Side-chain preferences of a minibinder against a MIP18 family-like protein

The target was a MIP18 family-like domain-containing protein from Bacilli: MDEALKENLIGALENVIDPELGIDIVNLGLIYDVDLNEEGTAIVTMTLTAMGCPLAGHIEADVKAALSDIPEVKDTQVNIVWSPPWSKDKMSRYAKIALGIPD

The starting design was a minibinder of 78 residues: SPELFARLRGAAKFLVKLLKRHGEYDFARRIAAAHAKGNIPGYRELIEVLRELAKNEKFRELAEAAIEETEMVIRDLQ

This is the structural model for those sequences.
């Protein structure tokens, strides 16, 4: 997958909002990897801020919807992983400020 | 410096999306329009919009951080 396409996939994922935190999943640092295979399947490897989050299905559905707008994407697979665990240090500077988290 | 422009673009993009989510469409539009000018007058306009936004406690720290980055871009262009 070329870098321009990867940037487009990540850019689309910036529209997926964690409804509890009000911050997009990219700036929260929840995306571990994004790839697109030869069959046109986008493979998103990501985590959530807490294990057992009741919003996992909602976020998964929003990821699939966001990537479906990209012409190269025929299908999307979301892999929720718990290792490495998420931490606040994975957040962008502006996400931390928005949530009142000290640097 | 390309790094300063990229940081400001990221800040503007984040802030515009956040403001839209909170129903602050006029601020979001004004920030996007001022940033898009890509020149010193546009960046000065951006600072003025951000100063107005900073009066709202909810967005004050974000607006102040974006002002700092915009000032760094202006200094880089001078």
């Amino acid at each position: 997958m070329d870098e321009a396409l990867k940037e487009n996939l990540i850019g689309a994922l910036e529209n997926v909002i964690d409804p509890e935190l009000g911050i997009d999943i990219v700036n929260l640092g929840l995306i571990y990897d994004v790839d697109l295979n030869e069959e046109g399947t986008a493979i998103v490897t990501m985590t959530l801020t807490a294990m057992g989050c009741p919003l996992a299905g909602h976020i998964e559905a929003d990821v699939k919807a966001a990537l479906s707008d990209i012409p190269e994407v025929k299908d999307t697979q979301v892999n929720i992983v718990w290792s490495p665990p998420w931490s606040k240090d994975k957040m962008s500077r502006y996400a931390k400020i928005a949530l009142g988290i000290p640097d | 410096s390309p790094e300063l422009f990229a940081r400001l673009r990221g800040a503007a993009k984040f802030l515009v999306k956040l403001l839209k989510r909170h129903g602050e469409y006029d601020f979001a539009r004004r920030i996007a329009a001022a940033h898009a000018k890509g020149n010193i007058p546009g960046y000065r306009e951006l600072i003025e919009v951000l100063r107005e936004l900073a009066k709202n406690e909810k967005f004050r720290e974000l607006a102040e951080a974006a002002i700092e980055e915009t000032e760094m871009v202006i200094r880089d262009l001078q």

The site on the target combined a largely hydrophobic patch, formed by helical Tyr94, Ala95, Ile97 and Ala98 and the loop residue Ile23, with polar groups including Glu14, Asn15 and Arg93. The binder met it with helices 1 and 4. All structures and binding outcomes described here were computational estimates, and none was measured. Each variant was made from the running best, initially the starting design, and compared with it; all mutations were in the binder.

1. Glu69Lys reversed the charge of a helix 4 residue that formed a salt bridge with target Arg93 and both hydrogen-bonded to and rested against target Tyr94. The variant came out far behind in the prediction. No reliable binding mode emerged, probably because lysine replaced attraction to Arg93 with repulsion.

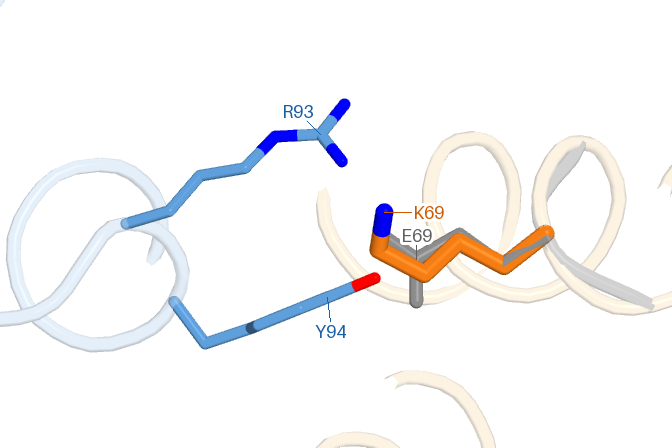
Glu69Lys is laid onto the earlier design's pose, with the old side chain in gray, the new one in orange and target Arg93 and Tyr94 in blue. Only one of the repeated predictions is pictured each time, with dashes for its possible hydrogen bonds; the text counts only contacts that most of the models share.

2. Glu61Asp shortened an acidic side chain on helix 4 that only grazed target Ile97. The computed result was essentially unchanged, and the mutation was not kept. Aspartate made the same marginal contact, suggesting that reach mattered little here.

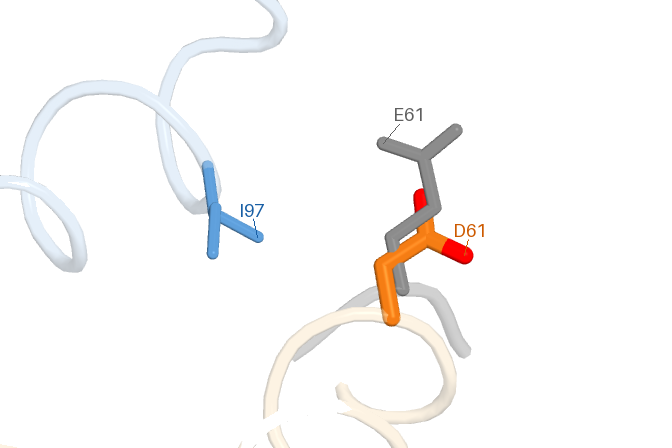
Glu61Asp is shown beside target Ile97.

3. Arg21Asp replaced a helix 1 arginine that lay against target Ile17 and hydrogen-bonded to the backbone of target Gly22. This variant underperformed in silico and could not be placed with confidence. Aspartate, being short and unable to donate that hydrogen bond, presumably left the target loop unengaged.

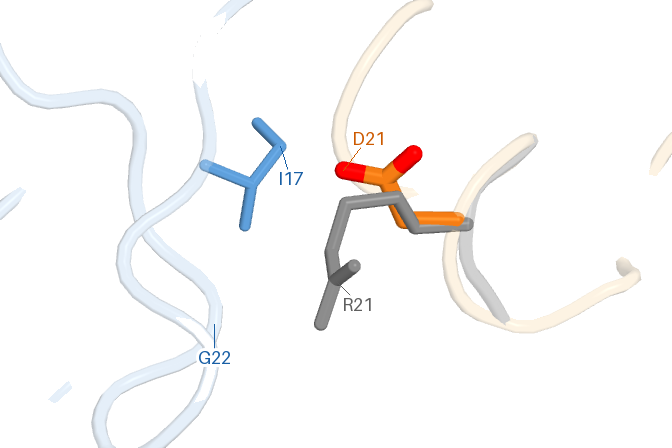
Arg21Asp is laid onto the earlier design's pose, with target Ile17 and Gly22.

4. Phe14Tyr added a hydroxyl to the helix 1 ring nestled among target Ile23, Asn27, Tyr94, Ala95 and Ala98. It came out about level in the prediction and was not retained. The binder shifted, with tyrosine touching Ile23, Tyr94 and Ala98. Binder Pro2 now met target Glu7 and Ile10, binder Phe5 also met Glu7, and binder Arg7 escaped the like charge of target Arg93. However, binder Lys17 lost its bonds to target Glu14 and Asn15, so gains and losses may have cancelled.

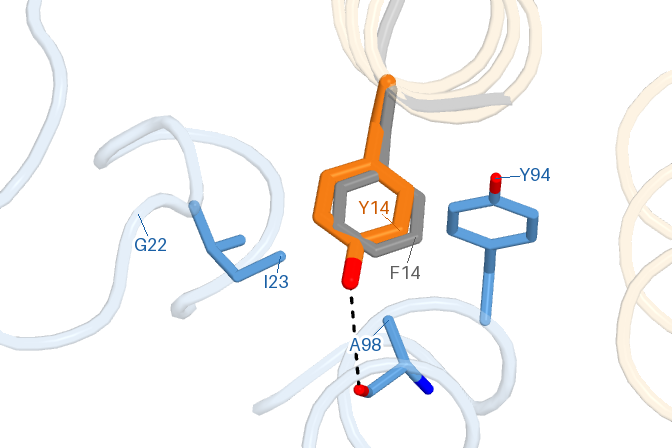
Phe14Tyr is shown with target Gly22, Ile23, Tyr94 and Ala98, the old binder laid onto the new pose.

5. Glu61Val put a branched hydrophobic residue where glutamate had brushed target Ile97. The mutation was computed to be unfavorable, and the binding geometry became uncertain. So faint a contact did not explain this; valine's low helix propensity may have been responsible.

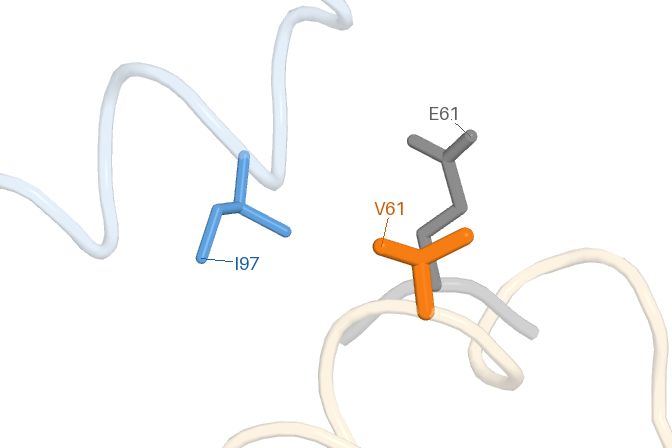
Glu61Val is shown next to target Ile97.

6. Glu69Ile exchanged the carboxylate that bonded to target Arg93 and Tyr94 for a hydrocarbon. The variant underperformed by a wide margin in silico, yielding no convincing complex. Since isoleucine introduced no positive charge, losing the polar bonds appeared costly even without repulsion.

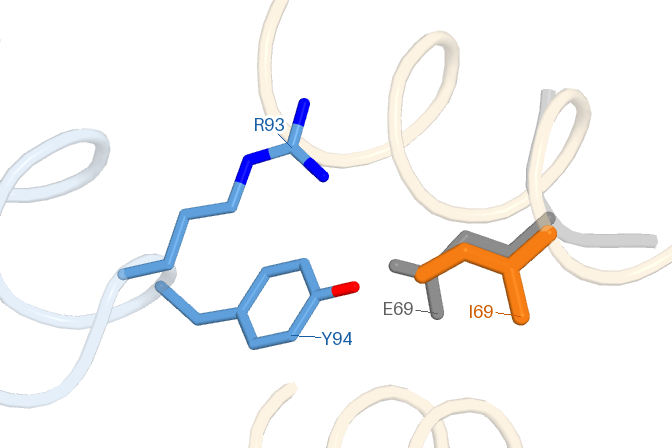
Glu69Ile is shown with target Arg93 and Tyr94.

7. Phe14Met substituted a flexible chain for the ring that spanned target Ile23, Asn27, Tyr94, Ala95 and Ala98. In the prediction it fell behind the running best, and its placement was unresolved. Methionine is also hydrophobic, so the patch seemed to prefer the broad, rigid face of an aromatic ring.

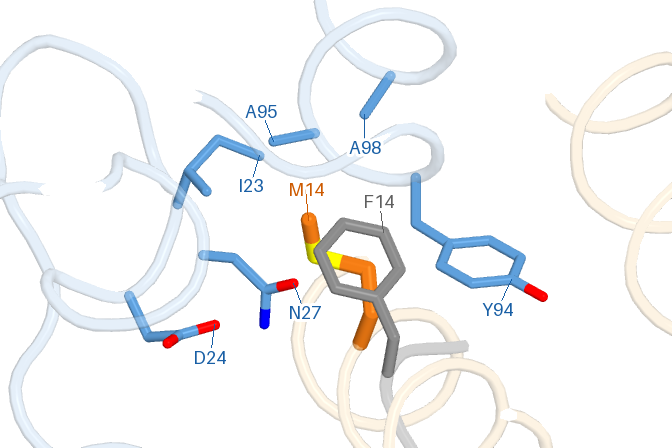
Phe14Met is shown among target Ile23, Asp24, Asn27, Tyr94, Ala95 and Ala98.

8. Lys17Tyr and Leu62Tyr were made together. On helix 1, Lys17 had formed a salt bridge with target Glu14 and a hydrogen bond with Asn15; on helix 4, Leu62 had sat against target Tyr94, Ile97 and Ala98. The pair was computed to be strongly unfavorable, with no dependable bound arrangement. Lost charge pairing, crowding of the hydrophobic patch, or both could have been responsible.

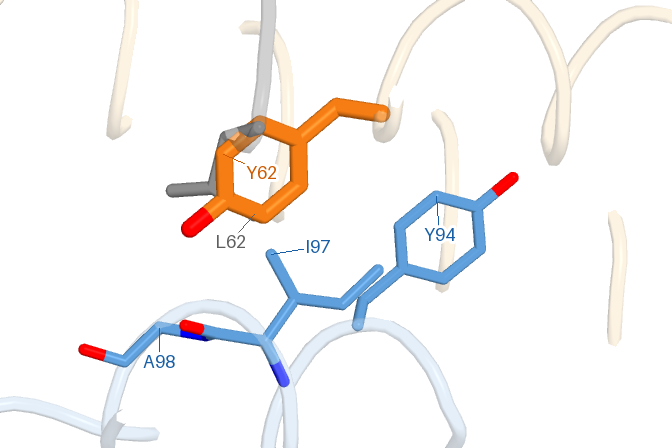
Leu62Tyr is shown with target Tyr94, Ile97 and Ala98.

9. Ala11Tyr greatly enlarged a helix 1 residue in contact with target Tyr94. The variant came out behind in the prediction and lacked a well-defined position on the target. One possibility was that the ring carried its hydroxyl into surroundings with no hydrogen-bonding partner.

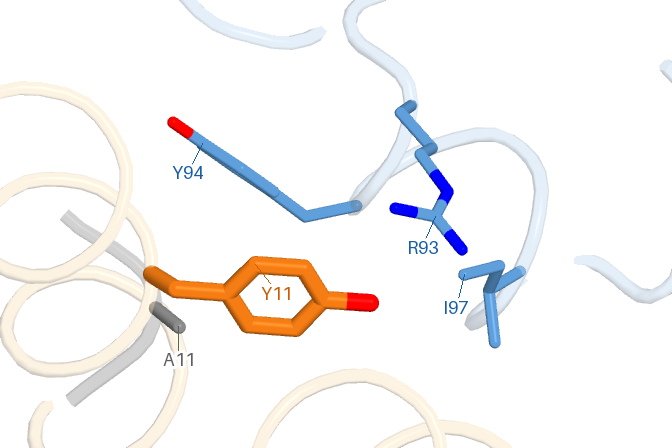
Ala11Tyr is shown near target Arg93, Tyr94 and Ile97.

10. Ala11Phe replaced the same alanine beside target Tyr94 with a wholly nonpolar ring. It roughly matched the running best in silico and was not carried forward. Phenylalanine kept the Tyr94 contact, which suggested that the hydroxyl, more than bulk, had been the difficulty with tyrosine.

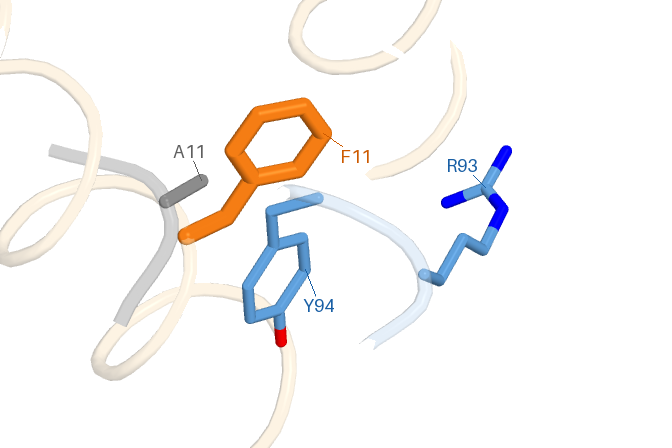
Ala11Phe is shown near target Arg93 and Tyr94.

11. Glu69Asp removed one methylene from the acid that bonded to target Arg93 and Tyr94. The variant came out far ahead in the prediction and became the running best. Aspartate kept the salt bridge and hydrogen bond but no longer leaned on Tyr94, which gained a backbone hydrogen bond with binder Ala66. The shorter acid may have let helix 4 settle closer while preserving its polar bonds.

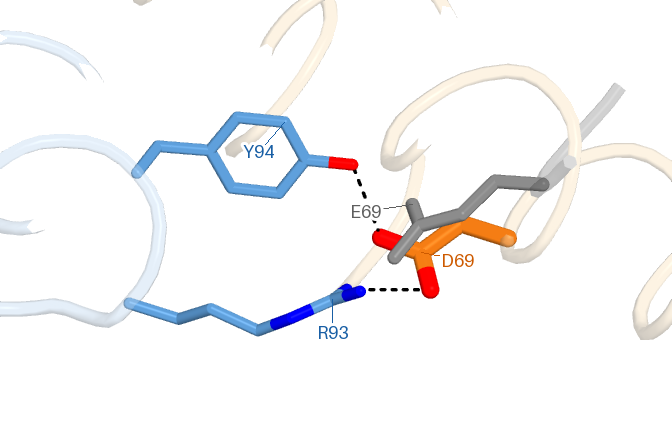
Glu69Asp is shown with target Arg93 and Tyr94.

12. Arg21Glu and Asp69Phe together reversed the charge of a residue touching target Ile17 and removed the acid bonded to target Arg93 and Tyr94. The combination heavily underperformed in silico, and no trustworthy pose was found. Earlier variants suggested that both an acid at position 21 and the absence of one at 69 were costly, but their shares could not be separated.

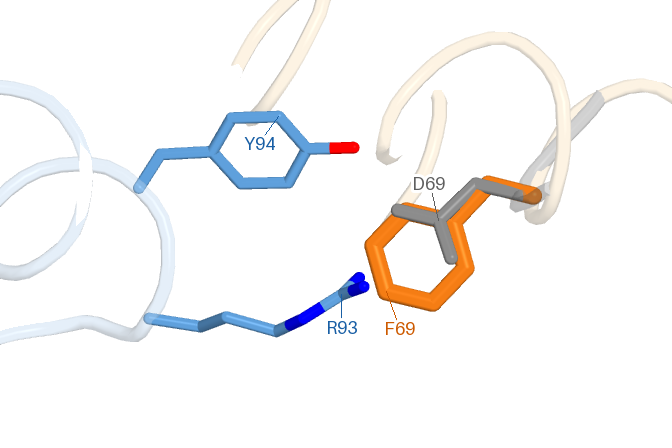
Asp69Phe is laid onto the earlier design's pose, with target Arg93 and Tyr94.

13. Leu18Tyr enlarged a helix 1 residue that scarcely reached target Gly22, Ile23 and Ala98. The mutation was computed to be favorable and joined Asp69 in the running best. Tyrosine packed against Ile23 and Ala98, so its longer side chain probably filled space that leucine had left open.

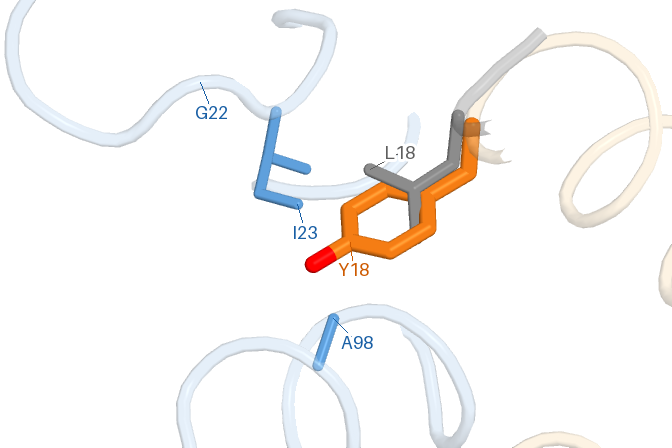
Leu18Tyr is shown with target Gly22, Ile23 and Ala98.

14. Ala66Val added two methyl groups to a helix 4 residue that lay against target Tyr94 and shared a backbone hydrogen bond with it. The prediction put this variant far behind. Valine still touched Tyr94, but the backbone hydrogen bonds linking binder positions 65 and 66 to that residue disappeared, as did the contact of binder Leu62 with target Ala98. The added bulk probably wedged the helix away.

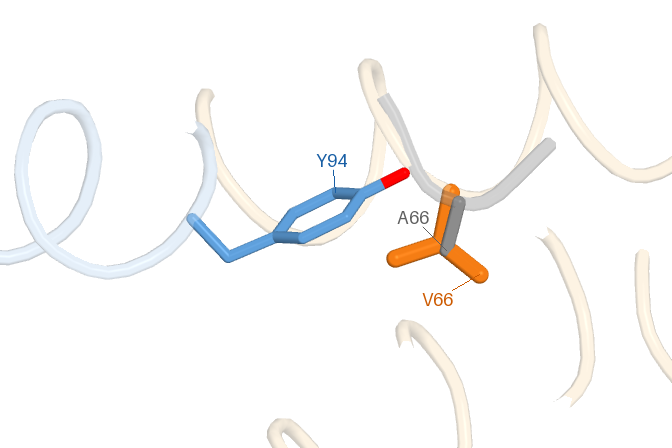
Ala66Val is shown against target Tyr94.

15. Glu61Lys reversed the charge of the residue skimming target Ile97. The change was computed to be about neutral, leaving the running best as it was. Lysine remained just as peripheral, although binder Lys13 gained packing against target Glu14. Position 61 appeared to tolerate either charge.

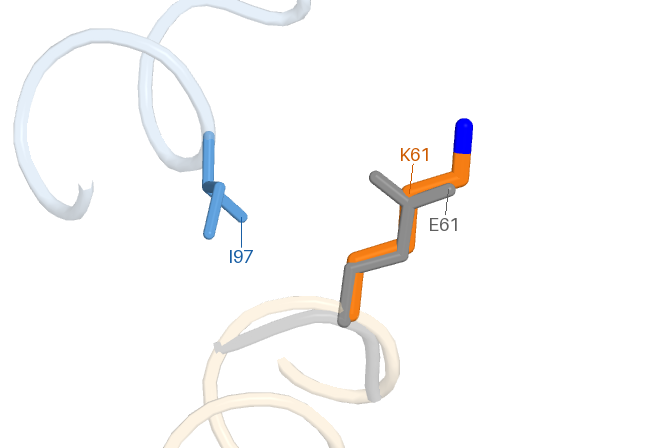
Glu61Lys is shown beside target Ile97.

16. Lys13Arg was combined with Glu61Lys, altering a helix 1 lysine salt-bridged to target Glu14 and the glutamate at the fringe of target Ile97. This variant outperformed the running best in silico, and both mutations were kept. Arg13 maintained the salt bridge, Lys61 remained marginal, and binder Arg9 gained a salt bridge with target Glu7. Because Glu61Lys alone had been neutral, the gain probably came from arginine, alone or in concert with Lys61; its longer reach may have helped align helix 1 with the target's acidic residues.

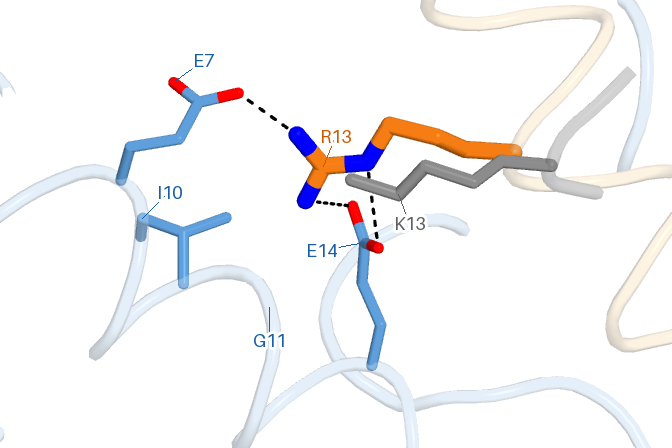
Lys13Arg is shown with target Glu7, Ile10, Gly11 and Glu14.

17. Leu62Phe and Ala66Tyr placed two rings on helix 4, where leucine had contacted target Tyr94, Ile97 and Ala98 and alanine had met Tyr94 through packing and a backbone hydrogen bond. Together they were computed to be highly unfavorable. Phe62 lost Ala98, Tyr66 found no stable partner, and binder Lys17 lost its hydrogen bonds to target Gly11 and Asn15 and its packing against Glu14. Crowding may have disturbed both helices, though neither mutation was tested alone.

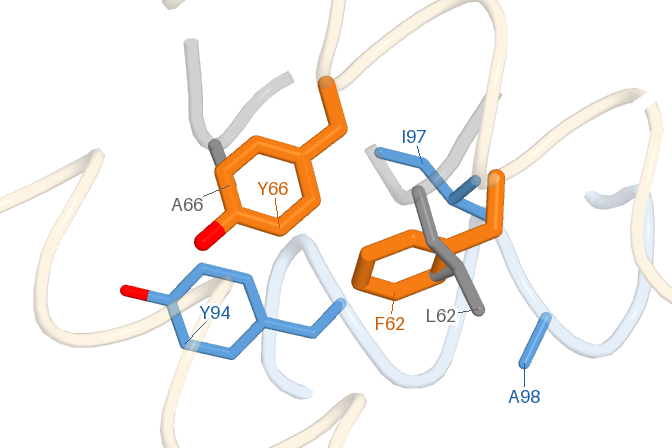
Leu62Phe and Ala66Tyr are shown with target Tyr94, Ile97 and Ala98.

18. Ala66Thr introduced a branched, polar side chain in place of the alanine held against target Tyr94. The variant greatly underperformed in silico. Threonine hardly touched Tyr94, the backbone hydrogen bond was gone, and binder Arg9 lost its salt bridge with target Glu7. As valine had fared similarly, size and branching seemed more important than polarity.

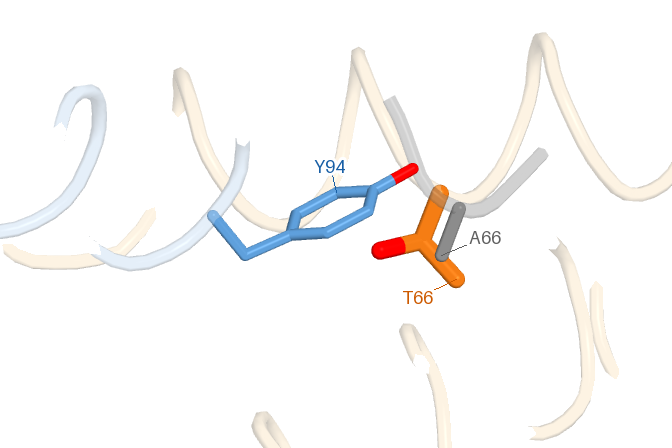
Ala66Thr is shown with target Tyr94.

The best design overall was variant 16, which carried Lys13Arg, Leu18Tyr, Glu61Lys and Glu69Asp. It came out far ahead of the starting design in the prediction, with a confidently modelled interface.

Its sequence was: SPELFARLRGAARFLVKYLKRHGEYDFARRIAAAHAKGNIPGYRELIEVLRELAKNEKFRKLAEAAIEDTEMVIRDLQ

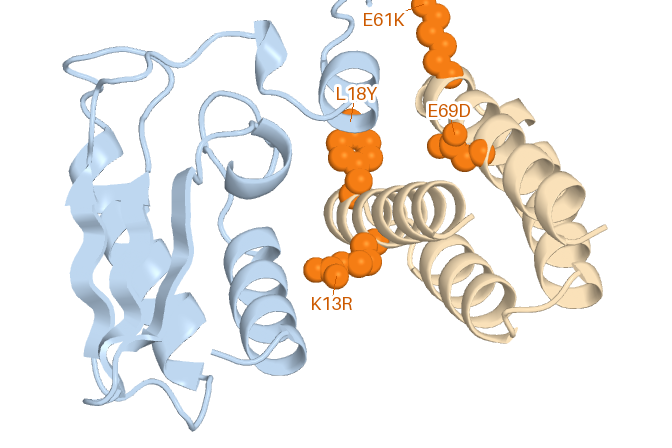
The whole final complex is shown with the target in pale blue, the binder in pale orange and the side chains that differ from the start as orange spheres.

Taken together, the predictions favored a binder that fitted closely around target Tyr94 and paired with the charges nearby. On helix 4, this meant an acid at position 69, preferably aspartate, bonding to target Arg93 and Tyr94, and a small alanine at 66. Binder Leu62 and Ala65 added packing and Glu68 another salt bridge to Arg93, although their individual contributions were not isolated. On helix 1, the preferred residues were an aromatic at 14 and tyrosine at 18 over target Ile23 and Ala98. The best design also set basic side chains at 9, 13 and 17 opposite target Glu7 and Glu14, and arginine at 21 against the loop bearing target Ile17 and Gly22.

The predictions argued against lysine or hydrophobic residues at binder position 69, larger side chains at 66, an acid at 21 and loss of the ring at 14. They allowed more freedom at position 11, which accepted alanine or phenylalanine but not tyrosine, and at position 61, which accepted either charge but not valine.